The target is a STAS/SEC14 domain-containing protein from a Gammaproteobacteria bacterium.

Target sequence: MPIRMRFMPQRGLLVSVAHGRLTMDDLLHHRQRVAESTHYHPGLHLLFDTRRTSAIGVSGDAVRTFAGFGQPGQRRFARMALLVGSDLHYGISRIFQAYAGQHDESTLRIIRDPGEAWRWINER

Starting minibinder sequence: MDKKLKKAADKFTDKMAKKIVKEIQKENGGLSDKELEKLFKKIKKLLMKSFVSWHRLLSFLFN

The predicted pose of the binder on its target:
Amino acid sequence: MPIRMRFMPQRGLLVSVAHGRLTMDDLLHHRQRVAESTHYHPGLHLLFDTRRTSAIGVSGDAVRTFAGFGQPGQRRFARMALLVGSDLHYGISRIFQAYAGQHDESTLRIIRDPGEAWRWINER
Amino acid sequence: MDKKLKKAADKFTDKMAKKIVKEIQKENGGLSDKELEKLFKKIKKLLMKSFVSWHRLLSFLFN
Repeated sequence: MPIRMRFMPQRGLLVSVAHGRLTMDDLLHHRQRVAESTHYHPGLHLLFDTRRTSAIGVSGDAVRTFAGFGQPGQRRFARMALLVGSDLHYGISRIFQAYAGQHDESTLRIIRDPGEAWRWINER
Repeated sequence: MDKKLKKAADKFTDKMAKKIVKEIQKENGGLSDKELEKLFKKIKKLLMKSFVSWHRLLSFLFN
């Protein structure tokens, strides 16, 4: 699987690590596995590590698996760290955060340094 | 993509494309103005594709 997931219940944390080419289908599967997990709860924190992905995900955008797995726009995690491996992804992600309107620095951070990401996502 | 987001994407990809062209010119030297412009346009197009793709993934992941 392109996204490897590790639930860490003692830390209230999910660590997801993406490898290679990250696609919309991969993110859909990730959402489904989160929704189905017995460890999931709305207070969970997410560390999503994309440092090992290629810069381009070819879109499975026409994939509308409508089956209702997860609800778009609903906050699924109390705190989210996006760990990025390039200035390109960092810049795009910061622009997303600025224009998305739903996530400020208290709920979503875009981070280059893995130590910083780990410290922030484990704060309670 | 709304107008403000598109403007931000254009500005960001212009900046990144200029940086990349500058680094390529340092490494290879001697590119003509025509070659530089062609290179900039090609890189800008690729960066815009990357922007759209990554932004869409983030929108799905976090929204």

All structures and binding outcomes described here were computed, not measured.

## Round 1: Phe62

Mutating the binder's phenylalanine 62 to glutamine, at the end of its second helix, made predicted binding far weaker. The ring had nestled among the target's Met80, Leu82, Phe96 and Leu108. Glutamine reached Phe96 and hydrogen-bonded to His103 but lost the rest, suggesting that a polar amide was a poor substitute in this greasy pocket. The starting design remained the reference, the best design so far.

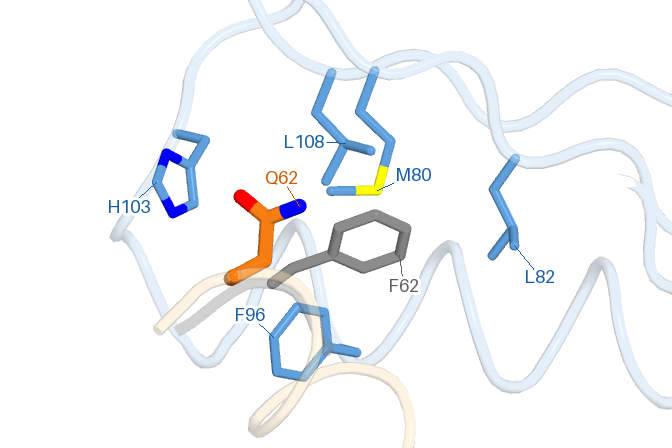
Phenylalanine 62 to glutamine, with the old side chain in gray, the new one in orange, and target residues Met80, Leu82, Phe96, His103 and Leu108 in blue. Here and below, any dashes link polar atoms that lie close in one sampled model; the discussion ignores those that don't recur across predictions.

## Round 2: Ala8

In the binder's first helix, changing alanine 8 to tyrosine gave a design that ranked lower, and it was dropped. Both side chains rested against the target's Tyr99. The larger one found no new partner, so a methyl group may be all this spot needs.

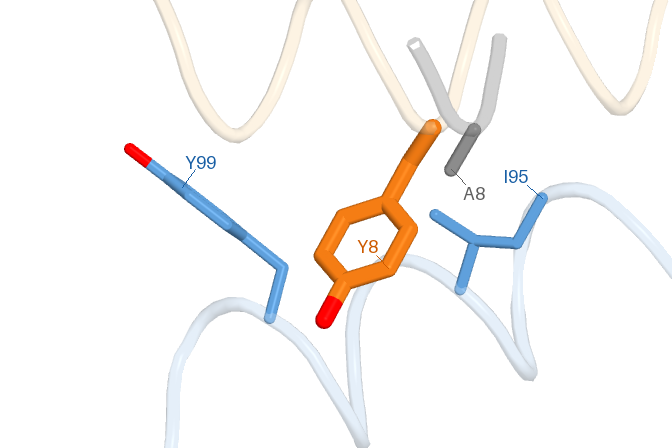
Alanine 8 to tyrosine, beside the target's Ile95 and Tyr99.

## Round 3: Ser50

With serine 50 changed to methionine in the binder's second helix, predicted affinity increased. Serine had only grazed the target's Ile56, Leu88 and Ile92, whereas methionine settled against Leu88. A longer, nonpolar side chain probably suited these oily neighbors better. The binder's Asn63 also gained contact with target Gly101 and hydrogen bonds to the backbone of Ala100 and Gln102. This design became the reference.

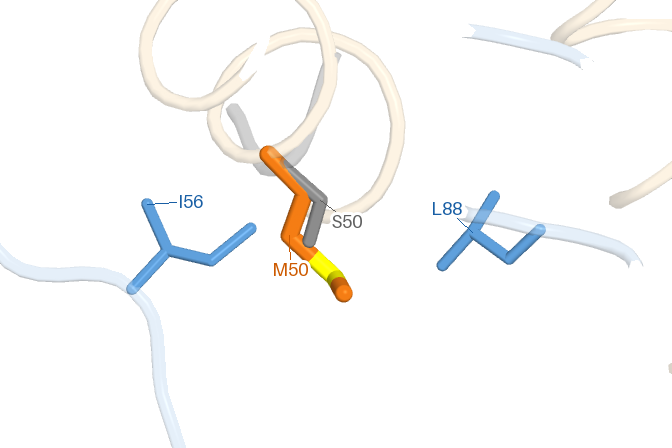
Serine 50 to methionine, with the target's Ile56 and Leu88.

## Round 4: Trp54

Replacing tryptophan 54 with isoleucine, a turn further along the binder helix, left the design far inferior by the score. Tryptophan had touched the target's Thr50, Ile56, His89 and Ile92 and hydrogen-bonded to Ser93. The mutant could not be placed on the target reliably, so its contacts are unknown. Isoleucine lacks both the broad ring and its hydrogen-bond donor, and either loss could have mattered. Trp54 stayed.

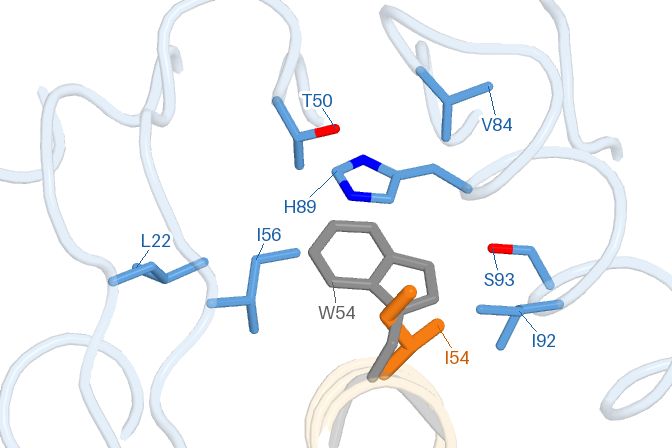
Tryptophan 54 to isoleucine, among target residues including Thr50, Ile56, His89, Ile92 and Ser93.

## Round 5: Leu58

Predicted binding weakened when leucine 58, in the binder's second helix, became valine. Leucine had lain against the target's Leu82, Ser93 and Phe96, and the shorter valine no longer reached Ser93. The binder's Ser59 picked up Phe96, but its Asn63 lost the contacts gained in round 3. Valine may have underfilled the site, and leucine was retained.

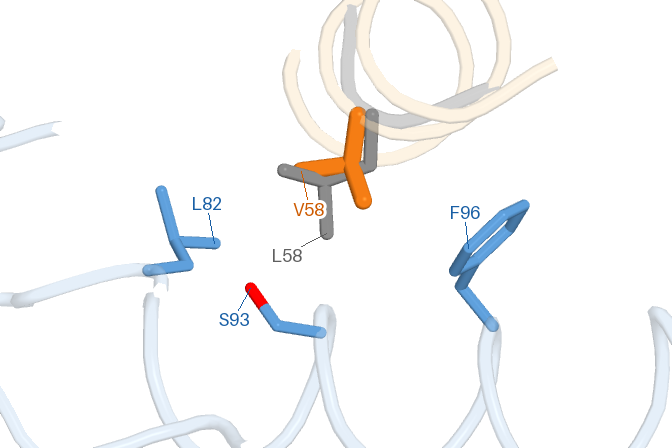
Leucine 58 to valine, with the target's Leu82, Ser93 and Phe96.

## Round 6: His55

Changing histidine 55 to valine in the same binder helix produced a design that ranked higher. Both residues leaned on the target's Phe96, and the only other difference in contacts was that the binder's Phe62 lost touch with that ring. The contacts do not explain the gain, though a small nonpolar group may suit this surface better than a polar imidazole. The reference now carried Met50 and Val55.

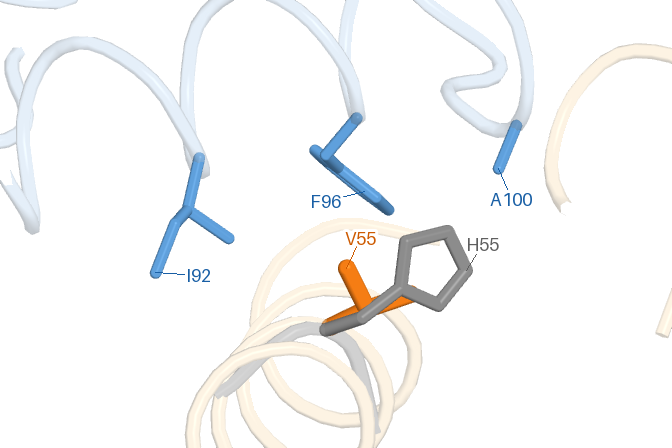
Histidine 55 to valine, near the target's Ile92, Phe96 and Ala100.

## Round 7: Leu5

Near the start of the binder, mutating leucine 5 to threonine decreased predicted affinity. Leucine had pressed against the target's Tyr99, while threonine hydrogen-bonded to that residue's backbone instead. The binder's Phe62 also regained target Phe96. Nonpolar contact with the tyrosine seems to have been worth more than the new bond, and threonine is also less at home in a helix. The mutation was discarded.

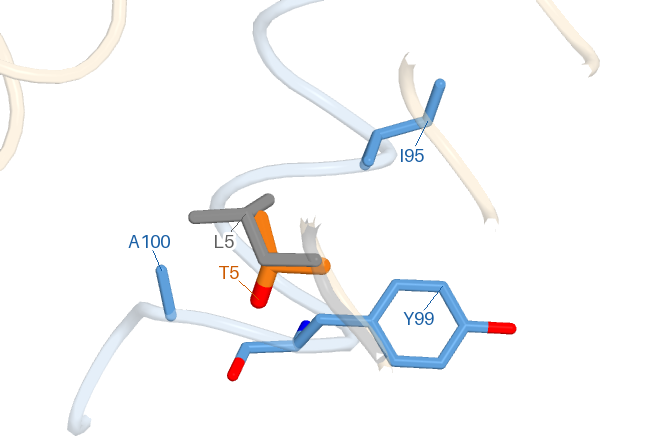
Leucine 5 to threonine, beside the target's Ile95, Tyr99 and Ala100.

## Round 8: Ser53

Swapping serine 53 for glutamate in the binder's second helix left predicted binding about the same. Serine had no lasting contact with the target, and the longer glutamate reached the target's Ser59. This position probably lies at the rim of the interface, where a charge can stay in water at little cost or benefit. The reference was unchanged.

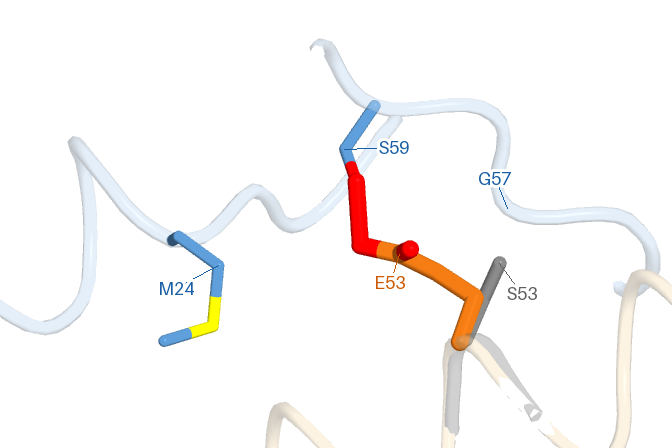
Serine 53 to glutamate, with the target's Met24, Gly57 and Ser59.

## Round 9: Asn63

At the binder's C-terminus, asparagine 63 to serine was inferior by the score. Asparagine had touched the target's Phe96, Gly101 and Gln102 and hydrogen-bonded to the backbone of Ala100 and Gln102. Serine instead bonded to target Arg31 and, through its own backbone, to Arg76. These new bonds apparently did not make up for the amide's fit against the target backbone, so Asn63 was kept.

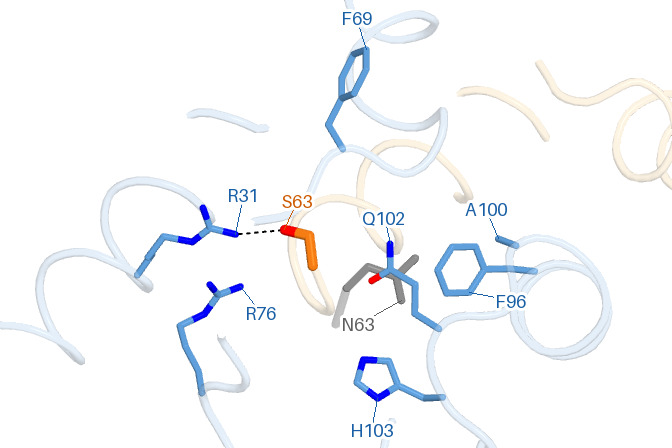
Asparagine 63 to serine, among target residues including Arg31, Arg76, Phe96, Ala100 and Gln102.

## Round 10: Leu57

The design ranked about level with the reference when leucine 57, in the binder's second helix, became asparagine. Leucine had spanned the target's Leu22, Thr23, Met24 and Leu27. Asparagine kept Leu27 and hydrogen-bonded to the backbone of Leu22, in a loop. That bond may have offset the lost packing, but with no clear gain the mutation was not carried forward.

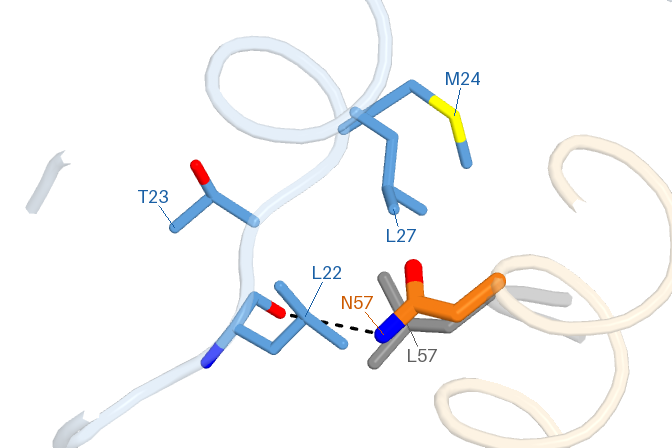
Leucine 57 to asparagine, with the target's Leu22, Thr23, Met24 and Leu27.

## Round 11: Phe51

Predicted affinity decreased sharply on changing phenylalanine 51 to methionine in the binder's second helix. Both side chains met the target's Ile92 and Ile95, and elsewhere only the contact between binder Leu57 and target Thr23 disappeared. That hardly explains so large a drop. Perhaps the flat, rigid ring fitted the isoleucines more snugly than a flexible chain could. Phe51 stayed.

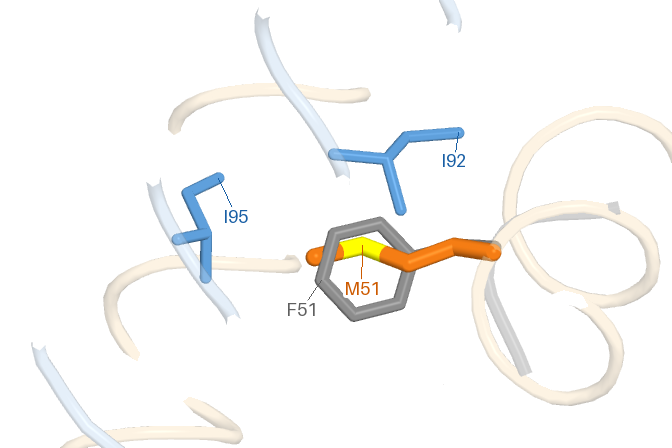
Phenylalanine 51 to methionine, against the target's Ile92 and Ile95.

## Round 12: Phe12

With phenylalanine 12 mutated to arginine in the binder's first helix, the design ranked far lower and was set aside. The ring had covered the target's Leu88, Gly91, Ile92 and Ile95, of which arginine kept only Ile95. Leu88 also lost the binder's Leu47 while gaining its Met16, and the backbone of binder Leu61 bonded to target Arg76. Putting a charge on this nonpolar helix face was probably costly.

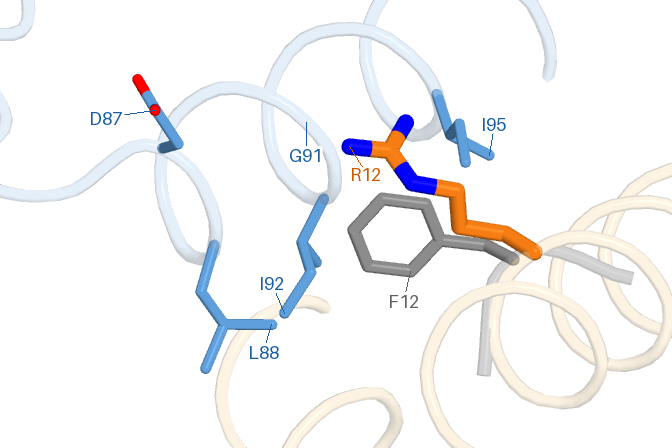
Phenylalanine 12 to arginine, with the target's Asp87, Leu88, Gly91, Ile92 and Ile95.

## Round 13: Leu58

Changing the binder's leucine 58 to phenylalanine made predicted binding much weaker. The ring kept leucine's target partners, Leu82, Ser93 and Phe96, but nearby contacts shifted. Binder Ser59 gained target Phe96, binder Leu61 lost target Leu27, and binder Asn63 lost both Phe96 and its bond to Ala100. Together with the valine result, this suggested a site closely matched to leucine, which was kept.

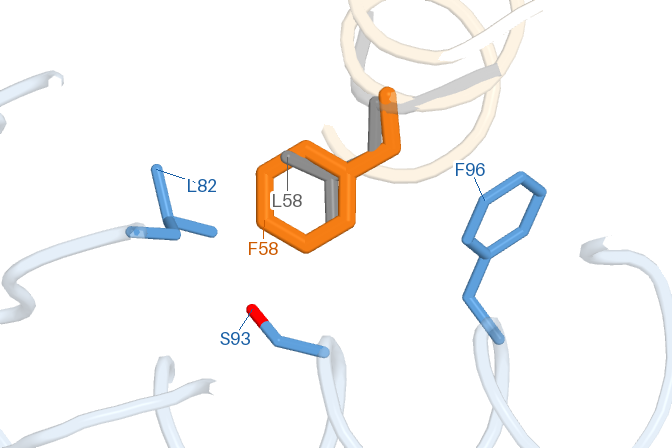
Leucine 58 to phenylalanine, with the target's Leu82, Ser93 and Phe96.

## Round 14: Leu46

Mutating leucine 46 to glutamine, earlier in the binder's second helix, had little effect on predicted affinity. Leucine had touched the target's Ile56, in a loop, and glutamine made no consistent contact with the target. That peripheral contact seems to have contributed little. The reference stood.

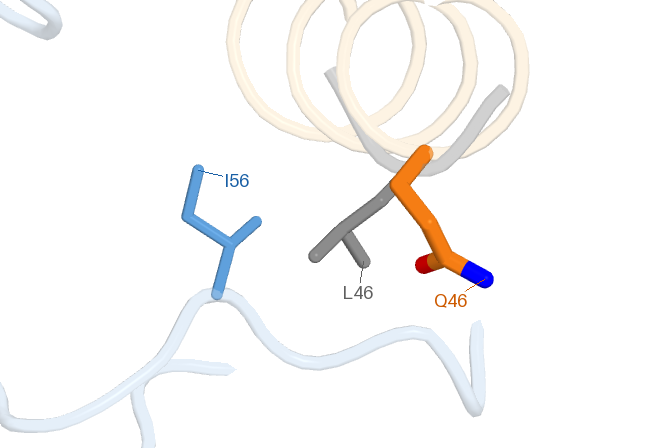
Leucine 46 to glutamine, near the target's Ile56.

## Round 15: Phe51

The binder's phenylalanine 51 to tyrosine mutation was far inferior by the score. Tyrosine still met the target's Ile92 and Ile95, and the binder's Met1 gained target Tyr99, so the contacts give no clear cause. The added hydroxyl may have been crowded or buried without a partner. Since methionine had also fared badly, the site appeared to need both phenylalanine's shape and its nonpolar character. The mutation was dropped.

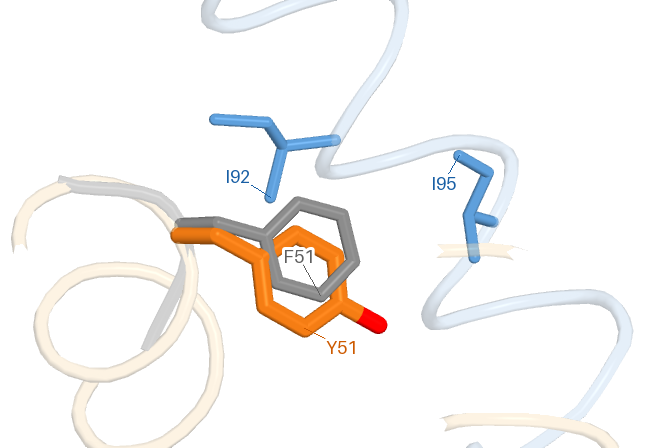
Phenylalanine 51 to tyrosine, against the target's Ile92 and Ile95.

## Round 16: Met16

Predicted binding grew stronger when methionine 16, in the binder's first helix, became phenylalanine. Methionine had only brushed the target's Leu88, while the ring lay against both Leu88 and Asp87. Sitting a turn from the binder's Phe12, it probably extended the nonpolar cover along this target helix. Phe16 joined Met50 and Val55 in the reference.

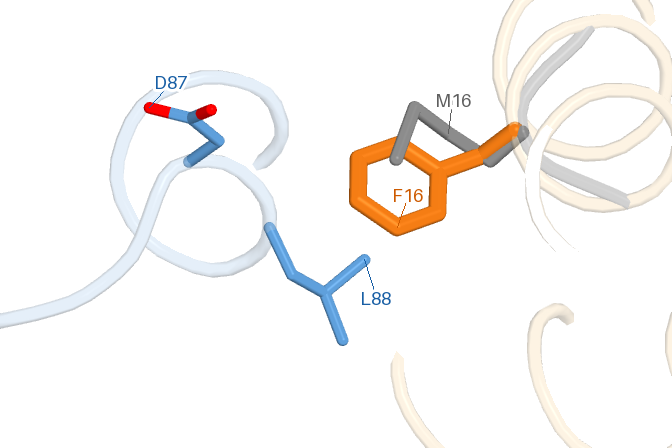
Methionine 16 to phenylalanine, with the target's Asp87 and Leu88.

## Round 17: Leu58

Replacing the binder's leucine 58 with tyrosine ranked far lower and was not adopted. Tyrosine kept the target's Leu82, Ser93 and Phe96, added Ile92 and hydrogen-bonded to Ser93. The binder's Trp54 lost its own bond to Ser93 and bonded to target His89 instead. Binder Met50 and Leu57 lost target Ile56 and Leu22, respectively, although other contacts formed nearby. As with phenylalanine, a bulky ring here seems to have disturbed its neighbors.

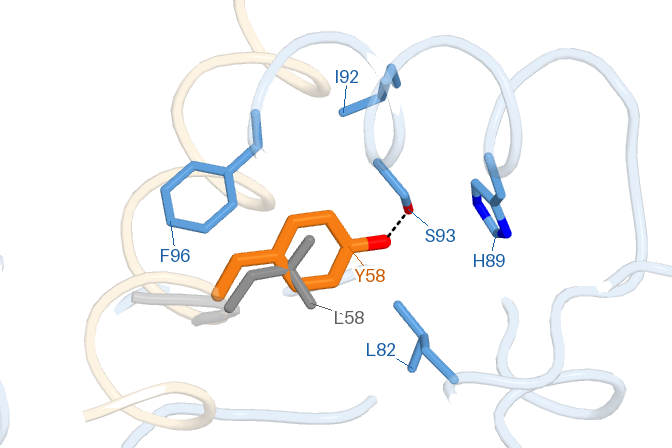
Leucine 58 to tyrosine, with the target's Leu82, His89, Ile92, Ser93 and Phe96.

## What the predictions favor

The best design came from round 16 and combined serine 50 to methionine, histidine 55 to valine and methionine 16 to phenylalanine. It ranked far higher than the starting design, and its interface was predicted with confidence.

Final sequence: MDKKLKKAADKFTDKFAKKIVKEIQKENGGLSDKELEKLFKKIKKLLMKMFVSWVRLLSFLFN

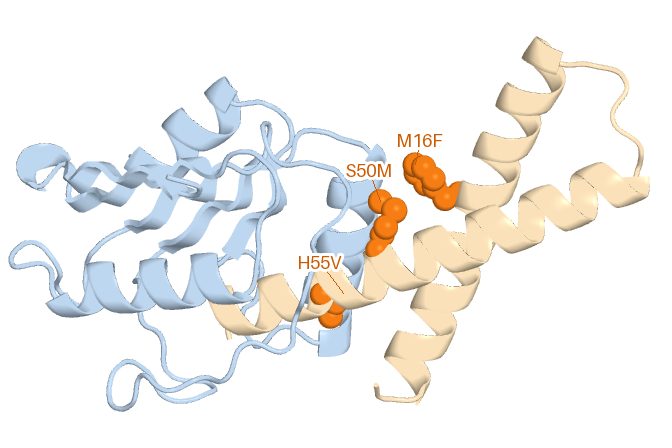
The whole final complex, with the target in pale blue, the binder in pale orange and the side chains that differ from the start as orange spheres.

The predictions favored a largely nonpolar binder surface along the target helix bearing Leu88, Ile92, Ile95 and Phe96. The binder's Phe12 and Phe51 covered the isoleucines, Trp54 combined broad packing with a hydrogen bond to target Ser93, and Phe62 filled the pocket by target Met80, Leu82 and Leu108. Every replacement tried for these aromatics caused a large predicted loss. Binder position 58 did best with leucine, as valine was apparently too small and rings too large.

Around that core, the favored binder residues were Phe16 and Met50 against the target's Leu88, Val55 against its Phe96, Leu5 and a small Ala8 against its Tyr99, and Asn63 bonding to the backbone of its Ala100 and Gln102. Binder positions 46, 53 and 57 tolerated the polar residues tried.

The predictions argued against charged or polar replacements for the core phenylalanines, extra bulk at binder positions 8 and 58, and giving up a good fit for a hydrogen bond. New bonds at binder positions 5, 58, 62 and 63 all came with weaker predicted binding.